The target is a GIY-YIG domain-containing protein from Pseudomonadota.

Target sequence: MANEDRIIAVYMMANRKQGALYTGVTSHLVQRVWQHREGIFGGFTQKYGCKTLVWYELHDEISTAIAREKSLKSYRRKNKINLITERNPDWKDLWFEITG

Starting nanobody, numbered sequentially rather than by an antibody scheme: QVQLVESGGGLVRTGGSLRLSCAASGSISKDSLSKWYRQAPGLQREWIATIFPDGSTKYASSVEGRFTGSRENEETVYLYLNNLEPEDTAVYYCEVMDLLTGVTYWGQGTQVTVSS

The two are predicted to dock like this:
């Protein structure tokens, strides 16, 4: 049997602990994070080497995820860092968590 | 369309070893995740291993150090089960996710039974 990888999420990628941050939204979290890790998605994460998934939030519908992404993109950097640190104080790569 | 078939399961005594195979009917993309899961009767399916496109691996804490996964070639993935315990008794499934397409394939499973 074949299924699509459909994990709707808002997420943040980083290049190091408290480094450059990218906020995104996707309906295919595993594929999208893999693309960032391989540097094939392009844009900001390719340019600054943001290959570590440091935060994500699952949603049931893409519309709520898009609204949340818009809200998070208006956050000051300090507040994005606080969100990450609250759930992931060591800024560990969460790739294993979404692929396990 | 790829179809997966697990094999190599069977009855083994505590402390024994088995090699499970996951054979594909076509090529498994090099840009794929290969995973192993198991499901014991009455329990939820448990993830046990992931083999990444670069050949690196990750394991659940319950099997780390005892199980080893590897990709043999474009058609076959292995799971080596060592130092088996009765708690390892389950149906073992392989899963392959093509990271380019997002399509996931499953096998029908192979039974592993560990006797004391």
């Amino acid at each position: 049997m074949a299924n699509e990888d459909r994990i709707i999420a808002v997420y943040m990628m980083a290049n190091r602990k408290q480094g450059a941050l990218y906020t995104g939204v996707t309906s295919h979290l595993v594929q999208r994070v893999w693309q960032h890790r391989e540097g094939i998605f392009g844009g900001f994460t390719q340019k600054y080497g943001c290959k570590t998934l440091v935060w994500y939030e699952l949603h049931d519908e893409i519309s709520t995820a898009i609204a949340r992404e818009k809200s998070l993109k208006s956050y000051r950097r300090k507040n994005k860092i606080n969100l990450i640190t609250e759930r992931n104080p060591d800024w560990k790569d969460l790739w294993f968590e979404i692929t396990g | 369309q790829v179809q997966l078939v697990e094999s190599g399961g069977g009855l083994v005594r505590t402390g024994g070893s088995l090699r499970l195979s996951c054979a594909a009917s076509g090529s498994i993309s090099k840009d794929s995740l290969s995973k192993w899961y198991r499901q014991a009767p009455g329990l939820q399916r448990e993830w046990i291993a992931t083999i990444f496109p670069d050949g690196s691996t990750k394991y659940a804490s319950s099997v780390e150090g005892r199980f080893t996964g590897s990709r043999e070639n474009e058609e076959t993935v292995y799971l080596y089960l060592n130092n088996l315990e009765p708690e390892d008794t389950a149906v073992y499934y392989c899963e392959v996710m093509d990271l380019l397409t997002g399509v996931t394939y499953w096998g029908q499973g192979t039974q592993v039974t560990v006797s004391s």

All structures and outcomes here come from computational prediction, and none from laboratory measurement.

## Mutant 1: position 97

Problem: The binder's M97, in CDR3, rests against target D5 and V30. What does M to L at position 97 do?

Solution: The modelled interface improves, and this mutant becomes the current lead. L97 touches the same two residues. Leucine is still hydrophobic but less flexible, which may let it settle against V30 more readily.

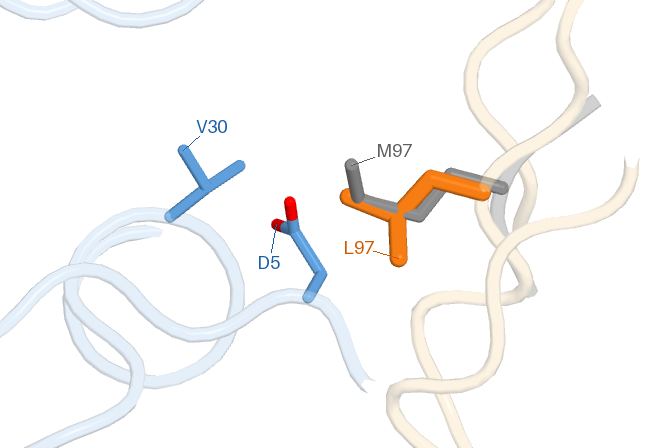
M to L at position 97 beside target D5 and V30, with the old side chain gray, the new one orange and target residues blue. These views use one predicted model apiece and draw its polar contacts as dashes; only those that persist from model to model count as bonds in the text.

## Mutant 2: positions 52 and 102

Problem: Binder F52, in CDR2, lies against target W95, F96 and T99, while G102, in CDR3, only grazes target E4, D5 and Q31. How does F to R at position 52 fare together with G to R at position 102?

Solution: This mutant is far less likely to bind, by the model, which finds no reliable placement for it. Burying a charge among aromatic rings or crowding the glycine's site could each be responsible.

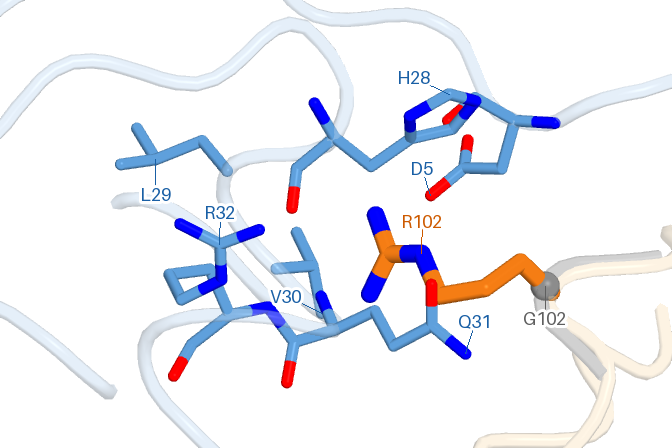
G to R at position 102, overlaid on the earlier pose, near target D5, H28 and Q31.

## Mutant 3: positions 50 and 105

Problem: Binder T50, in CDR2, hydrogen-bonds to the backbone of target T99, and Y105, in CDR3, has no consistent contact. What follows from T to E at position 50 with Y to H at position 105?

Solution: The modelled interface deteriorates sharply, leaving no dependable pose. Glutamate cannot donate a hydrogen bond as threonine's hydroxyl does, which makes it the likelier cause, though neither edit is tested alone.

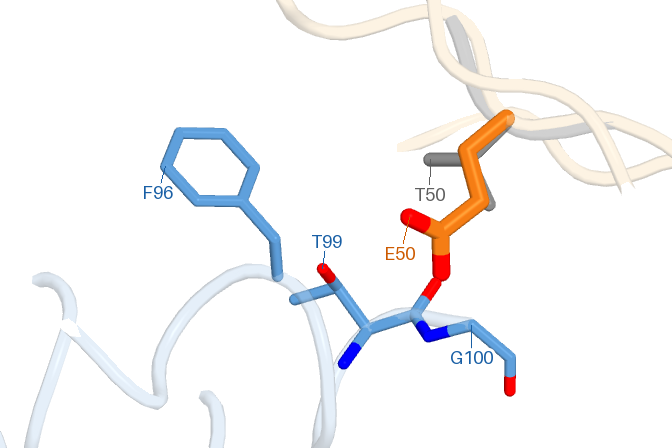
T to E at position 50, overlaid on the earlier pose, with target F96, T99 and G100.

## Mutant 4: positions 58 and 105

Problem: Binder K58, in CDR2, leans on target F96, and Y105 makes no lasting contact. What about K to R at position 58 plus Y to F at position 105?

Solution: The pair is expected to enhance affinity, and both edits join the current lead. R58 stays on F96, and F105 touches target A2. Arginine's flat end may suit the aromatic ring, and phenylalanine the nonpolar alanine, but the credit cannot be divided.

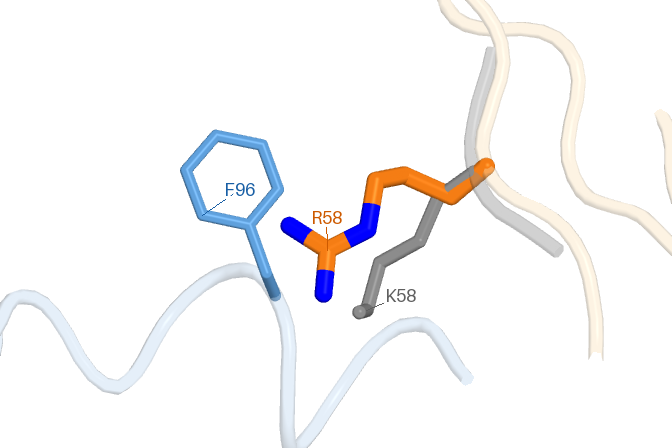
K to R at position 58 beside target F96.

## Mutant 5: position 97

Problem: Binder L97 touches target D5, an acid, and V30, which is nonpolar. What happens with L to K at position 97?

Solution: The edit is expected to hurt badly, and no convincing complex emerges. Any attraction to D5 is probably outweighed by the cost of burying a charge against V30.

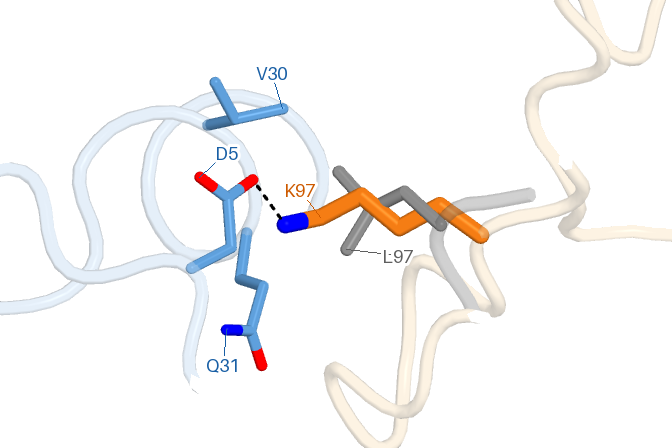
L to K at position 97 with target D5, V30 and Q31.

## Mutant 6: position 105

Problem: Binder F105 sits against target A2. How does F to L at position 105 compare?

Solution: The modelled interaction is essentially unchanged, so the current lead keeps F105. Leucine also reaches A2, suggesting that this small contact does not need a ring.

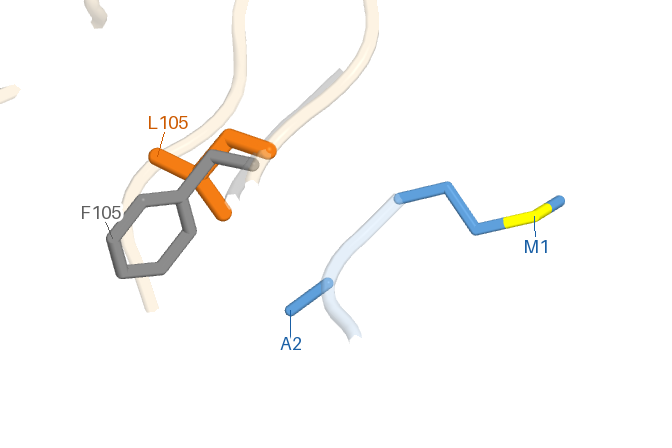
F to L at position 105 near target M1 and A2.

## Mutant 7: position 33

Problem: Binder L33, in CDR1, contacts target T99. What is the effect of L to F at position 33?

Solution: Affinity is expected to fall steeply, and the model cannot place the binder with confidence. Both residues are hydrophobic, so the likely trouble is a ring too bulky for the space.

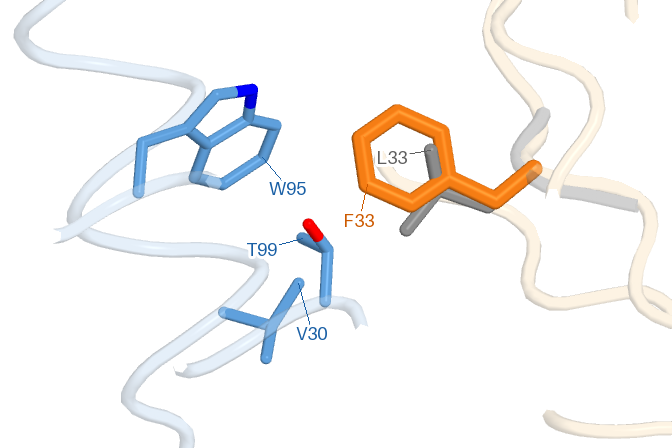
L to F at position 33, overlaid on the earlier pose, with target V30, W95 and T99.

## Mutant 8: positions 58 and 102

Problem: Binder R58 rests on target F96, and G102 forms a backbone-to-backbone hydrogen bond with target D5. How do R to W at position 58 and G to N at position 102 perform together?

Solution: The model rates binding as much less likely and gives no trustworthy pose. Tryptophan may be too broad beside F96, or asparagine too large near D5, and this mutant cannot tell us which.

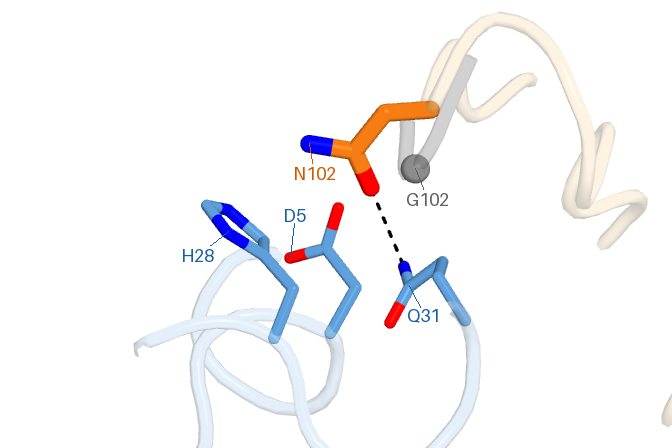
G to N at position 102 with target D5, H28 and Q31.

## Mutant 9: position 102

Problem: Binder G102 holds target D5 through its backbone and has no side chain. What does G to S at position 102 bring?

Solution: The modelled interaction gets much stronger, and S102 enters the current lead. It keeps the D5 bond and adds contact with target H28 and Q31, while binder T104 now nestles against target N3. Serine seems small enough to fill a gap without displacing the loop.

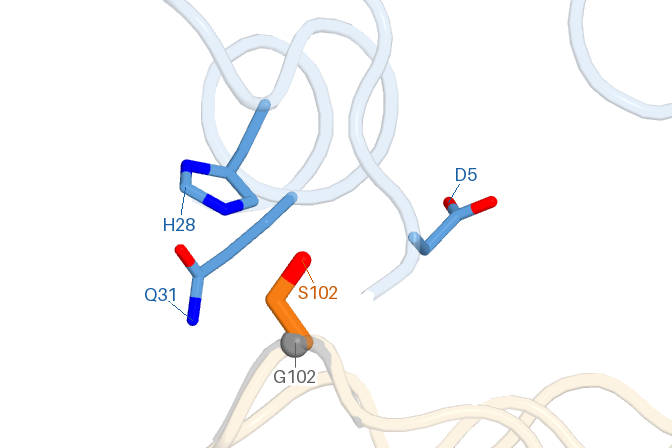
G to S at position 102 with target D5, H28 and Q31.

## Mutant 10: position 104

Problem: Binder T104, in CDR3, touches target N3 and shares a backbone hydrogen bond with it. What comes of T to H at position 104?

Solution: This edit is expected to reduce affinity. H104 keeps both interactions, and binder W106 even gains contact with target A2 and N3, so the contacts do not explain the decline. Threonine's preference for an extended backbone may matter.

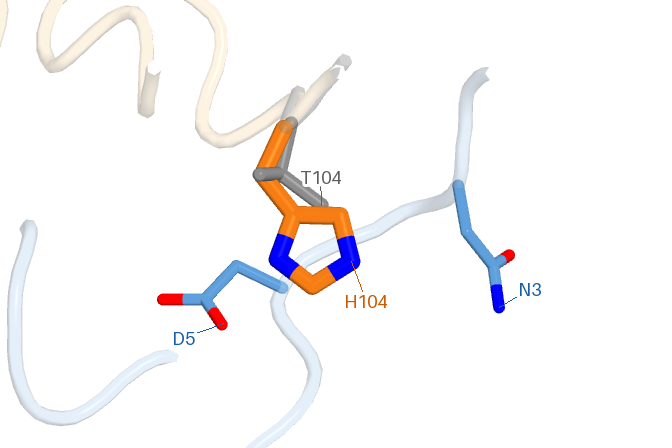
T to H at position 104 near target N3 and D5.

## Mutant 11: positions 33 and 99

Problem: Binder L33 meets target T99. Binder L99, in CDR3, lies on target W34 and hydrogen-bonds through its backbone to target Q31. What results from L to Y at position 33 with L to A at position 99?

Solution: The modelled interface deteriorates severely, with no credible pose. Tyrosine probably crowds position 33 as phenylalanine seems to, and alanine would cover less of W34. Either could suffice.

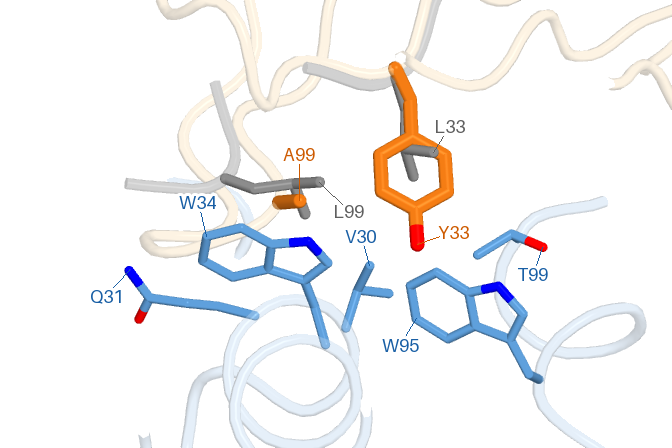
L to Y at position 33 and L to A at position 99, overlaid on the earlier pose, with target Q31, W34 and T99.

## Mutant 12: position 99

Problem: Binder L99 meets target W34 and bonds to target Q31 through its backbone. How does L to G at position 99 turn out?

Solution: A large loss of affinity is predicted, and the binder's placement becomes uncertain. Glycine could still make the backbone bond, so the likely causes are lost hydrophobic cover on W34 and a floppier loop.

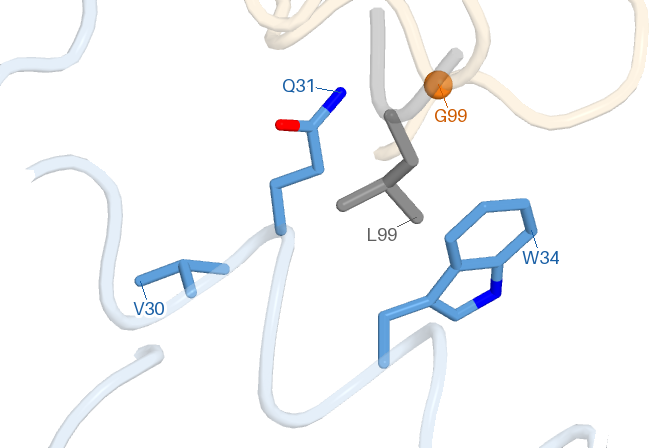
L to G at position 99, overlaid on the earlier pose, with target V30, Q31 and W34.

## Mutant 13: position 35

Problem: Binder K35, in CDR1, presses against target T99 and hydrogen-bonds to its backbone. What does K to L at position 35 do?

Solution: The mutant is far less likely to bind, by the model, and has no well-defined pose. Leucine lacks the amino group, so it probably leaves a backbone carbonyl at the end of the target's helix without a partner.

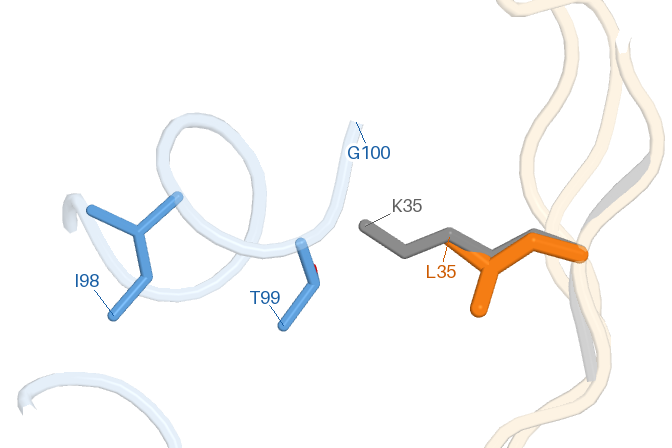
K to L at position 35, overlaid on the earlier pose, with target I98, T99 and G100.

## Mutant 14: position 102

Problem: Binder S102 bonds to the backbone of target D5 and touches target H28 and Q31. What follows from S to H at position 102?

Solution: The modelled interaction gets much weaker. H102 retains those contacts and adds a hydrogen bond to H28, while binder T104 trades its packing on target N3 for D5. The contacts alone do not account for so large a drop, but the ring may nudge CDR3 out of its best alignment.

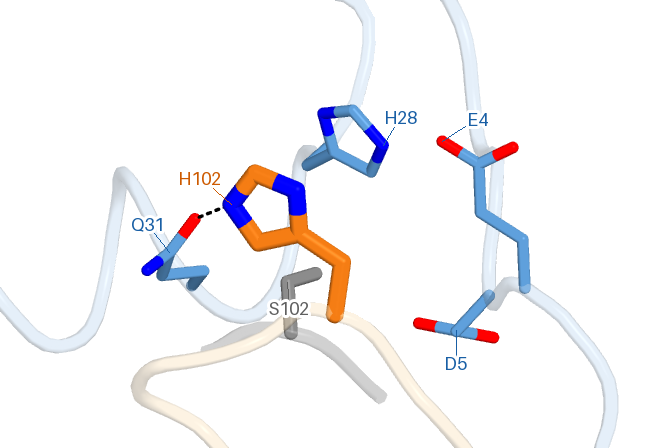
S to H at position 102 with target E4, D5, H28 and Q31.

## Mutant 15: positions 58 and 97

Problem: Binder R58 contacts target F96, and L97 contacts target D5 and V30. How does R to Y at position 58 fare alongside L to R at position 97?

Solution: Together they are expected to hurt greatly, and the model settles on no firm pose. R97 plausibly repeats lysine's problem of a charge against V30. The effect of Y58 itself remains unknown.

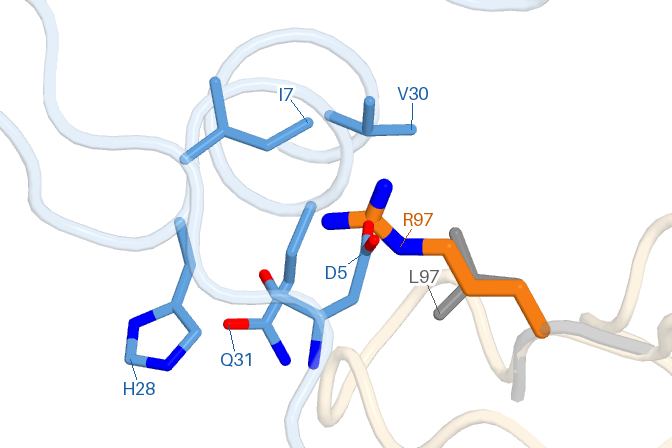
L to R at position 97, overlaid on the earlier pose, with target D5, V30 and Q31.

## Mutant 16: positions 52 and 104

Problem: Binder F52 spans target W95, F96 and T99, and T104 touches target N3 and pairs with its backbone. What happens with F to V at position 52 and T to S at position 104?

Solution: The modelled interface deteriorates markedly. V52 touches target W34 and W95, while S104 loses N3 and only brushes target A2. Binder P53 and L99 gain contacts, but K35 loses its bond to target T99, and binder D31 and L97 leave target W34 and V30, respectively. The smaller side chains apparently let the whole binder shift.

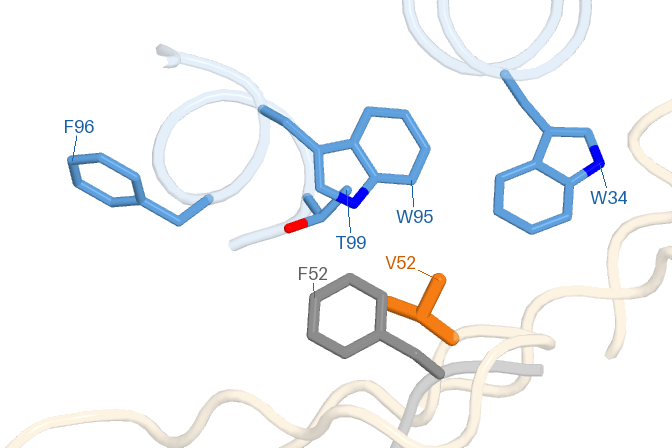
F to V at position 52 with target W34, W95, F96 and T99.

## Mutant 17: positions 52 and 102

Problem: Binder F52 covers target W95, F96 and T99, while S102 meets target D5, H28 and Q31. What about F to L at position 52 combined with S to H at position 102?

Solution: The combination is expected to reduce affinity substantially. L52 no longer reaches F96, and H102 keeps serine's contacts. Despite some new packing elsewhere, binder K35 loses its hydrogen bond to target T99, and binder L99 and L100 lose theirs to target Q31. H102 alone already carries a heavy predicted cost, so leucine's share is unclear.

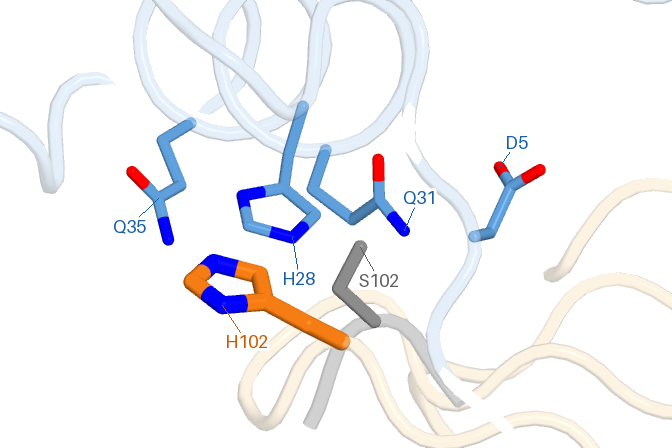
S to H at position 102 with target D5, H28, Q31 and Q35.

## Mutant 18: positions 50 and 58

Problem: Binder T50 hydrogen-bonds to the backbone of target T99, and R58 lies on target F96. What is the result of T to V at position 50 with R to F at position 58?

Solution: Binding becomes much less likely in the model, which offers no reliable arrangement. Valine matches threonine's shape but lacks its hydroxyl, so a lost hydrogen bond is a plausible cause. The ring at position 58 may also contribute.

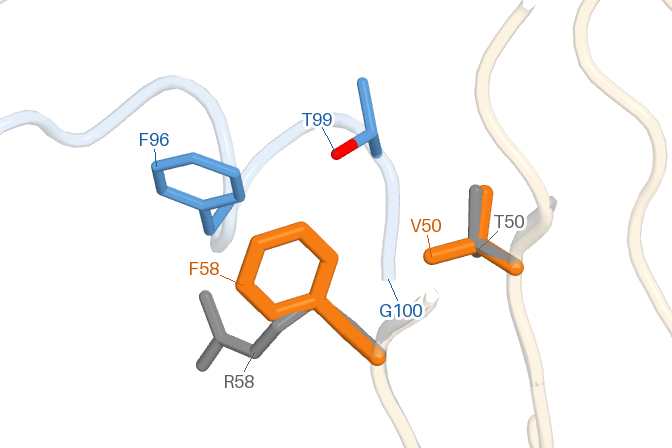
T to V at position 50 and R to F at position 58, overlaid on the earlier pose, with target F96, T99 and G100.

## The final design

The best design is mutant 9, which carries K to R at position 58, M to L at position 97, G to S at position 102 and Y to F at position 105. Its interface is confidently modelled, and it is far more likely to bind than the start, by the model.

Final sequence: QVQLVESGGGLVRTGGSLRLSCAASGSISKDSLSKWYRQAPGLQREWIATIFPDGSTRYASSVEGRFTGSRENEETVYLYLNNLEPEDTAVYYCEVLDLLTSVTFWGQGTQVTVSS

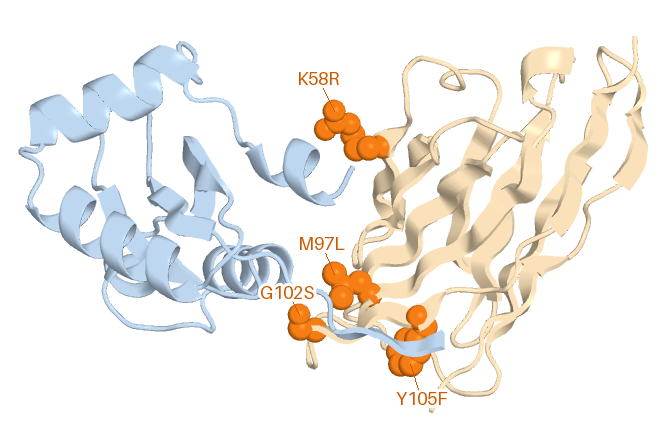
The final complex, with the target pale blue, the binder pale orange and the side chains that differ from the start as orange spheres.

## What this target wants

Along the target's N-terminal strand, the predictions favor backbone pairing of binder S102, T104 and W106 with target D5, N3 and M1. Position 102 does best with a small serine, and position 104 prefers threonine to histidine. Position 105 accepts phenylalanine or leucine.

At the helix bearing target V30, Q31 and W34, they favor hydrophobic side chains: leucine at binder position 97 against V30, and leucines at 99 and 100 on W34 with their backbones bonded to Q31, although position 100 is never varied.

At the target's C-terminal helix, they favor hydrogen-bond donors, binder K35 and T50, for the backbone of target T99, with binder L33 alongside. Binder F52 covers target W95 and F96, and R58 also rests on F96. The evidence for positions 50, 52 and 58 comes only from paired edits.

The predictions argue against rings at binder positions 33 and 102, a positive charge at 97, removing the side chain at 99, and a nonpolar replacement at 35. An added hydrogen bond or contact does not by itself make a better modelled interface.